A lone tryptophan sits among the hydrophobic side chains of the binding site on this target, a bacterial AsnC family transcriptional regulator. The binder is a 64-residue minibinder that meets the site with two helices.

Target sequence: MTIKKIMFNISTKSDYGFIVMLELARRYQDGLVSLSDIAKRRKLSSGYLVQILQPLLKAKLVISKEGKGGGYKLARRPKEISVLEIIEALEGKMDLVKCLKRGKECCAGFAACDAKNIWGIIASDVKNMLGKKMLAGLLKKIKN

Starting binder: SRAARRRELKRQAARVYRKIKRVFGKVSRAVDAGDLRAVMRYFRELMSLLNEFYALVEELAANN

Backbone model:
Amino acid sequence: MTIKKIMFNISTKSDYGFIVMLELARRYQDGLVSLSDIAKRRKLSSGYLVQILQPLLKAKLVISKEGKGGGYKLARRPKEISVLEIIEALEGKMDLVKCLKRGKECCAGFAACDAKNIWGIIASDVKNMLGKKMLAGLLKKIKN
Amino acid sequence: SRAARRRELKRQAARVYRKIKRVFGKVSRAVDAGDLRAVMRYFRELMSLLNEFYALVEELAANN
């Protein structure tokens, strides 16, 4: 039996990743935010925060400065960082496009490639929507 | 028969596609409302539906 895993599940790492990104976004104008301040405000262990921050740093969504007065800040303005970028940094690339690039192979079972076209539309729509929704949108408070 | 199975798979795919569109709208509105918990809930639902749709597409391809 072959397990087919083209898509991924969204782990709780993503929940905390968004929480961290929102914390940095709220304080974007305040400069660097210390690890301990984030940990205290969000009631997270410093060790876990480092794990969350690593992929965000690697994706260049967050930058850090070492030493006294150091900390973390967003690499770009909250309105310039998409929801898609955050998800992909935390969970890995959404692999919808592989099927499109293998086009003929994905359509081998369809006489008219109708399923390829429908899949292409869905994949494009999902990634486009997530790419157009910005971190700044999540700062619009319903409360706080 | 293969033809009957293919028709049923196409019907299932259409139903899943409609759910995808509906949940897609929910994700979009939750982001606009700044409701992170709803965003994560609907996003997980959306990913589950995408996996389901992809499996149907793969079965249609295999059931030539």

All structures and binding effects here are computed, and would need experiments to confirm them. Each trial changes the reference, meaning the best binder so far.

If we introduce F24S, should we expect the binder to improve? Yes, an improvement is predicted, and this variant becomes the reference. On the binder's first helix, Phe24 lies against target Asp125, Val126 and Met129, whereas serine only grazes the last two. Lost contact does not itself explain a gain, but the large ring may crowd this spot.

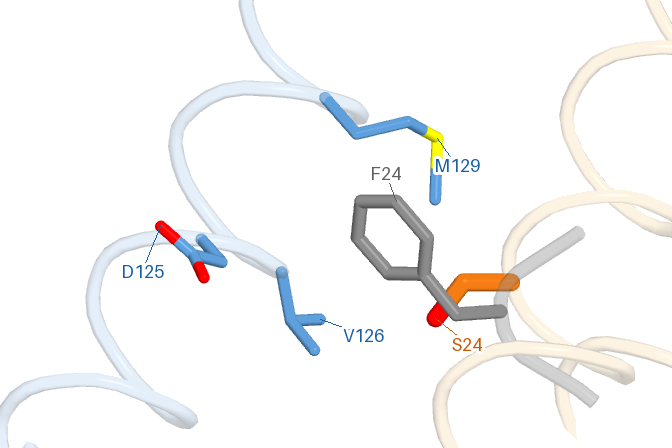
F24S beside target Asp125, Val126 and Met129, with the old side chain gray, the new one orange and target residues blue. Each close-up shows one of several predicted models, with close polar atoms joined by dashes; a bond that most other predictions lack is treated as absent in the text.

What is the verdict on Y54R: tighter, looser or the same? Much looser, by prediction, so the reference stands. Tyr54, on the second helix, rests against target Met7 and Trp119, while arginine keeps only Trp119. The binder shifts, and its Arg44 loses a hydrogen bond to the backbone of target Ser11. A flexible, charged side chain seems a poor substitute for a ring on this nonpolar patch.

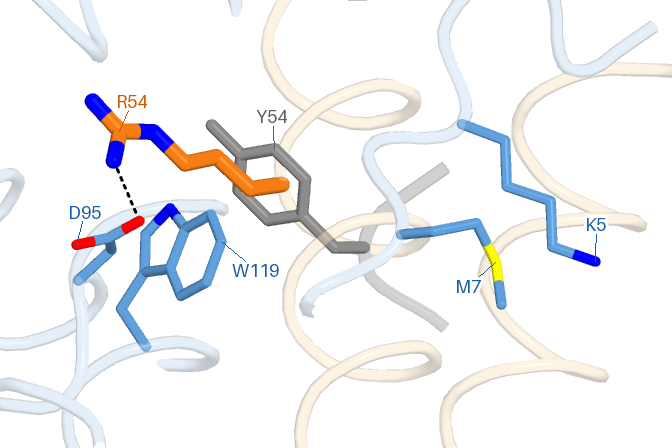
Y54R with target Lys5, Met7, Asp95 and Trp119.

Does the N64S variant retain less affinity than the reference? No, its predicted affinity is about the same, and the change is not kept. Asn64, the binder's last residue, only brushes target Ala111 and Ala112, and serine makes no lasting contact. There appears to be little to lose here.

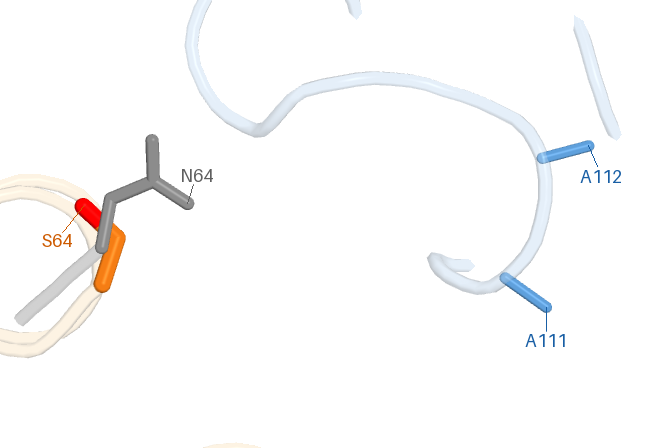
N64S with target Ala111 and Ala112.

How does predicted affinity respond to F43W with E58R? It falls sharply, and both second-helix changes are dropped. Phe43 contacts target Ile87 and Leu130, and tryptophan adds Leu84, Glu91 and Met94. Glu58 hardly reaches target Lys5, while Arg58 brings a positive charge near target Arg102. The binder shifts, losing hydrogen bonds to target Lys133 and Ile10. Excess bulk, charge repulsion or both could be responsible.

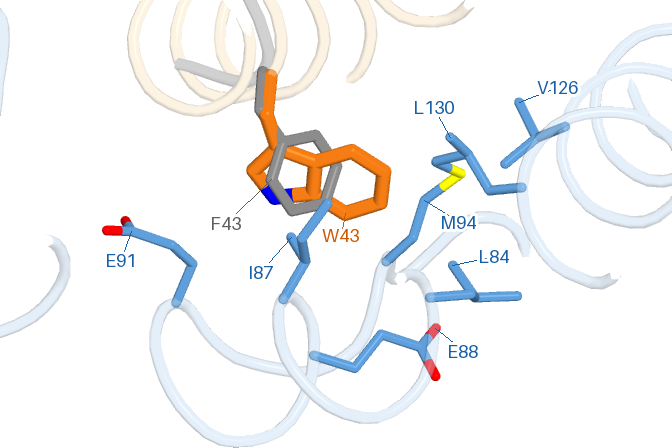
F43W with target Leu84, Ile87, Glu91, Met94 and Leu130, the old binder overlaid on the new pose.

Suppose you are considering ordering R44F: should it bind better or worse than the reference? Far worse, the prediction says, so arginine stays. From the second helix, Arg44 forms a salt bridge with target Asp15, leans on Ile10, and hydrogen-bonds to the backbone of Ile10 and Ser11. Phenylalanine can supply none of those polar interactions, which may be why the variant cannot be placed reliably on the target.

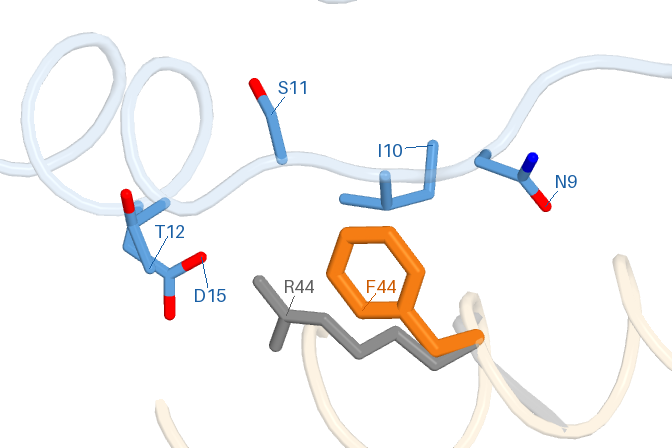
R44F overlaid on the earlier design's pose, with target Ile10, Ser11 and Asp15.

Does F43L compromise binding? No, it strengthens predicted binding and joins F24S in the reference. Leucine touches the same target residues as phenylalanine, Ile87 and Leu130, so the contacts do not explain the gain. A smaller hydrophobic side chain may fit more easily, a reading consistent with the tryptophan variant.

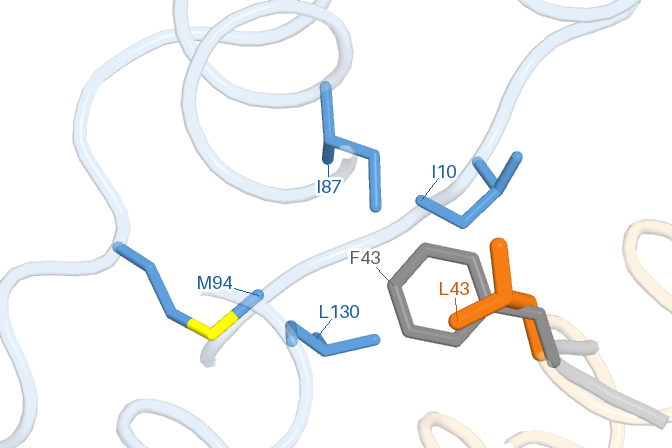
F43L with target Ile10, Ile87, Met94 and Leu130.

Should we expect an improvement from Y54H? No, expect no meaningful difference, and the reference keeps tyrosine. In this reference, Tyr54 contacts target Lys5, Met7, Leu100 and Trp119 and hydrogen-bonds to the backbone of Lys4. Histidine holds only Met7 and Trp119. Since arginine fares much worse, a ring that reaches those two may be what counts.

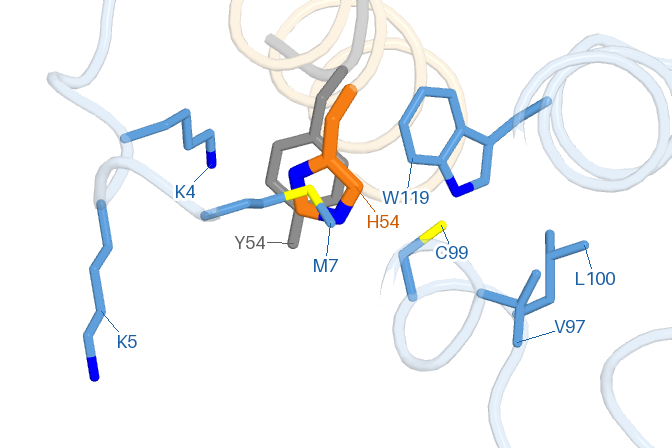
Y54H with target Lys4, Lys5, Met7, Leu100 and Trp119.

Is binding tighter, looser or the same with A33L? About the same in the model, so alanine remains. Either side chain at this first-helix position merely skims target Lys141. Binder Leu36 picks up a contact with target Leu22, to no evident benefit.

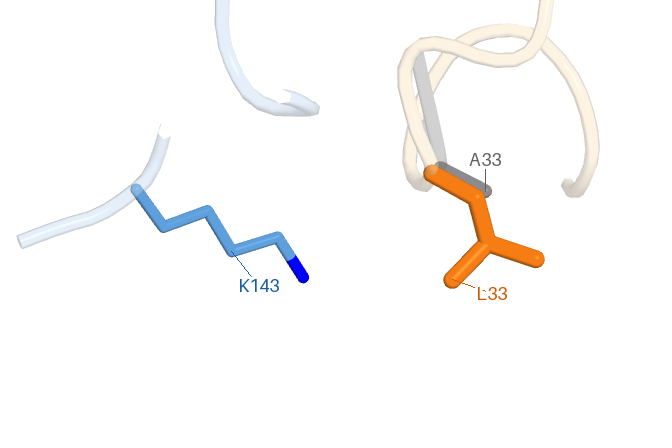
A33L with target Lys143.

Does the variant with L36H and R44K retain less affinity than the reference? Yes, it is predicted to retain less, and neither change is kept. On the second helix, Leu36 sits against target Phe18, while histidine meets Leu22 instead. Lys44 preserves the salt bridge to target Asp15 and the contact with Ile10, but lacks arginine's backbone hydrogen bonds. New polar contacts with target Lys141 and Asn9 do not compensate. The cost could come from those missing bonds, from a polar ring on a hydrophobic patch, or both.

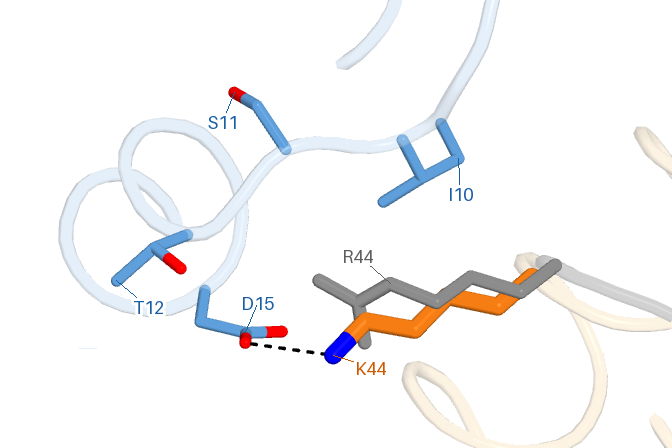
R44K with target Ile10, Ser11, Thr12 and Asp15.

What happens to predicted affinity with S28H? It falls, so serine stays. On the first helix, Ser28 nestles against target Met129 and hydrogen-bonds to Lys133. Histidine keeps that bond but rests on Lys133 instead of Met129, and binder Val31 loses contact with target Val83. The larger side chain may disturb how this helix sits.

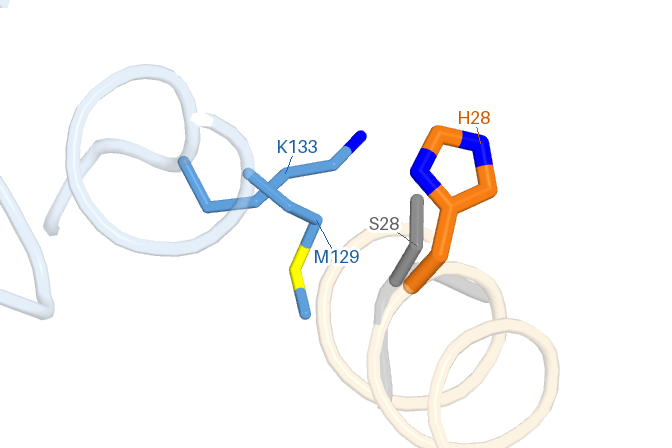
S28H with target Met129 and Lys133.

If you ordered a variant with D32W and V57D, should it bind better or worse? Far worse, according to the model, and the reference is unchanged. Asp32, on the first helix, forms a salt bridge with target Lys133, while tryptophan finds no stable partner. Val57, on the second, contacts target Leu100, Ala115 and Lys116. With the binder in a different pose, Asp57 instead pairs with target Arg102 and touches Cys106. Losing the original salt bridge and charging a hydrophobic contact are both plausible causes.

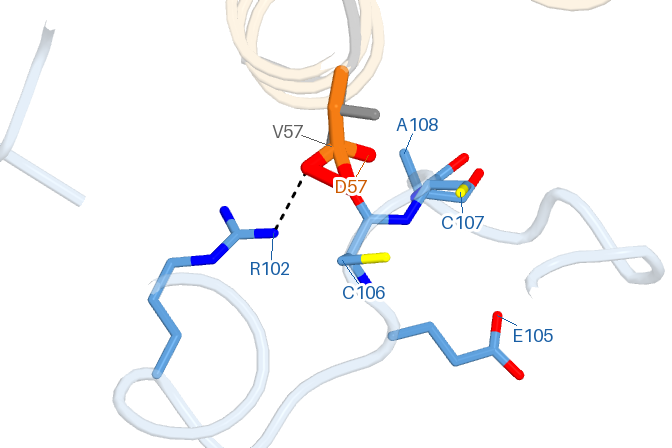
V57D with target Arg102, Glu105 and Cys106, the old binder overlaid on the new pose.

Is binding compromised by V31D? Yes, predicted binding suffers severely, and the change is discarded. Val31, on the first helix, tucks against target Val83, Lys133 and Leu138. With aspartate, no dependable bound arrangement emerges. Burying a charge among nonpolar groups probably costs more than the nearby lysine can repay.

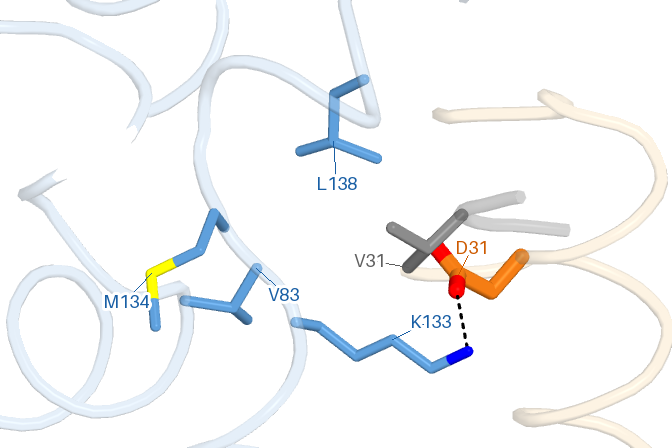
V31D with target Val83, Lys133, Met134 and Leu138.

If we introduce F53A and N63V, should the binder improve? Yes, improvement is expected, and both changes enter the reference. Phe53, on the second helix, presses against target Ile118, Trp119 and Ile122, whereas alanine only grazes the last two. Position 63, in the binder's tail, has no persistent contact before or after. Binder Lys10 gains a salt bridge with target Asp114 and binder Tyr17 reaches target Ile121, though other contacts with target Val83, Ile122 and Met129 lapse. Removing the ring may let the helices resettle, but this trial cannot separate the two changes.

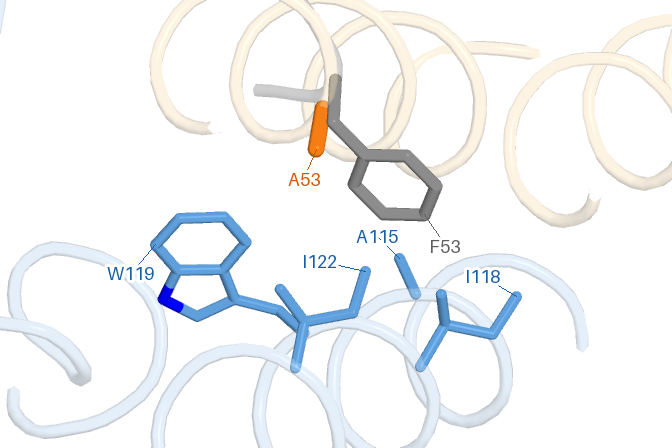
F53A with target Ala115, Ile118, Trp119 and Ile122.

What is the verdict on R44I with L50F: tighter, looser or the same? Much looser in the prediction, so neither is adopted. Ile44 still touches target Ile10 but gives up the backbone hydrogen bonds and the salt bridge to Asp15. On the second helix, Leu50 contacts target Phe8, Trp119 and Val126, and phenylalanine adds Met94, Ile122 and Ala123. The earlier Arg44 replacements point to the lost polar bonds, although crowding at position 50 may contribute.

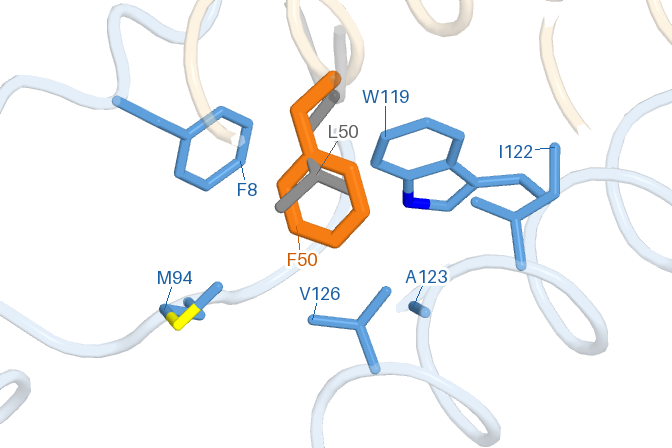
L50F with target Phe8, Met94, Trp119, Ile122, Ala123 and Val126.

Does the variant with R37E and M47F hold less affinity than the reference? No, its computed affinity is about equal, and these second-helix changes are left behind. Neither residue at position 37 engages the target steadily. Met47 lies against target Phe8, Ile10 and Met94, and phenylalanine also reaches Asn9 and Ile87. This patch seems to accept either hydrophobic side chain.

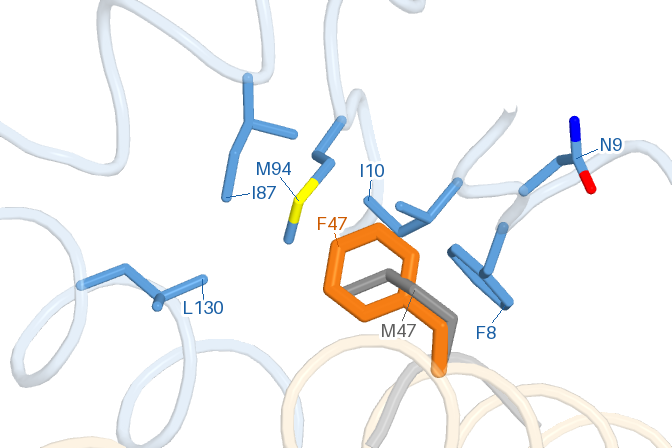
M47F with target Phe8, Asn9, Ile10, Ile87 and Met94.

How does V57L affect predicted affinity? It holds steady, so valine stays. Both side chains meet target Ala115, Ile118 and Trp119, and binder Ile20 regains contact with target Ile122. There is apparently room for another carbon, but no reward for it.

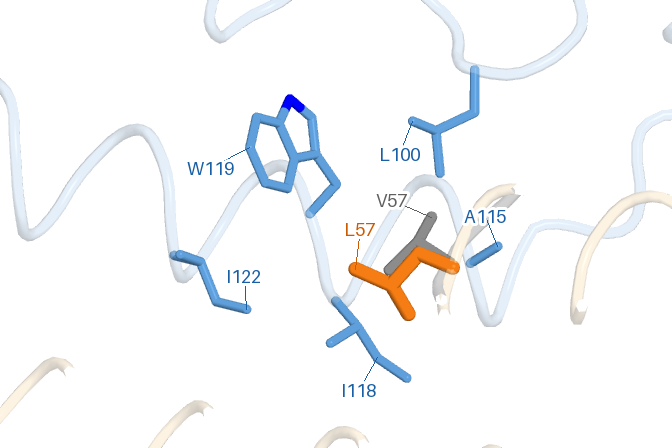
V57L with target Ala115, Ile118, Trp119 and Ile122.

Would ordering N51T get you a better or worse binder? Neither, as predicted binding is about the same, and the reference stands. Asn51, on the second helix, touches target Ile6 and Phe8 and hydrogen-bonds to the backbone of Met7 and Phe8. Threonine keeps the bond to Phe8 and rests against Met7, which binder Tyr54 no longer touches. A small polar side chain that still reaches this backbone seems sufficient.

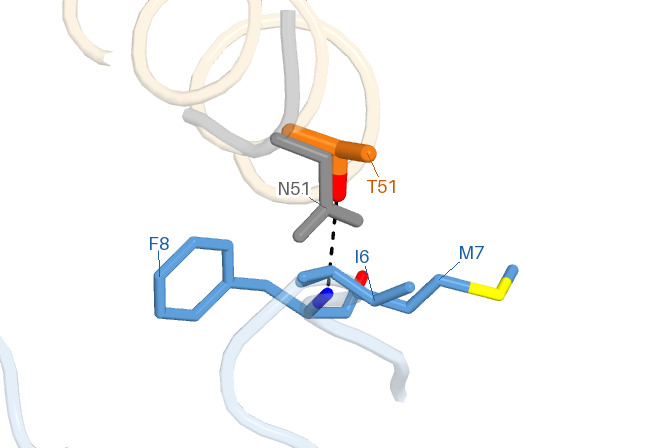
N51T with target Ile6, Met7 and Phe8.

The best design overall carries F24S, F43L, F53A and N63V. It is predicted to bind far better than the start, with a confidently modelled interface.

Final binder: SRAARRRELKRQAARVYRKIKRVSGKVSRAVDAGDLRAVMRYLRELMSLLNEAYALVEELAAVN

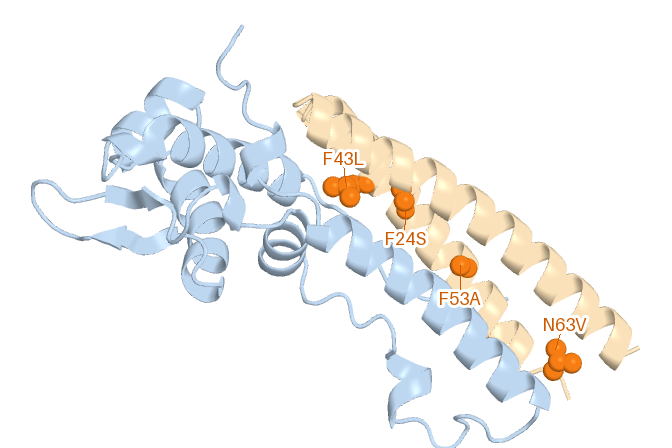
The final complex, with the target pale blue, the binder pale orange and side chains that differ from the start as orange spheres.

The predictions favor a hydrophobic binder face of moderate bulk, supported by specific polar contacts. Arg44 is the clearest of these, joining target Asp15 and the backbone of Ile10 and Ser11, and every variant lacking it fares worse. On the binder's first helix, they favor nonpolar Val31 against target Leu138, with small Ser28 and acidic Asp32 beside target Lys133, though Asp32 is never tested alone.

Along the second helix, binder Leu36, Leu43, Met47, Leu50 and Val57 cover nonpolar target surface. Position 54 suits a ring against target Met7 and Trp119, and position 51 accepts either asparagine or threonine as a backbone partner. Smaller residues outperform phenylalanine at binder positions 24 and 43, and possibly at 53. The predictions argue against aspartate at 31, arginine at 54 and histidine at 28, and more tentatively against charge at 57 or large rings at 43 and 50. On this target, a side chain that touches more residues does not necessarily improve predicted binding.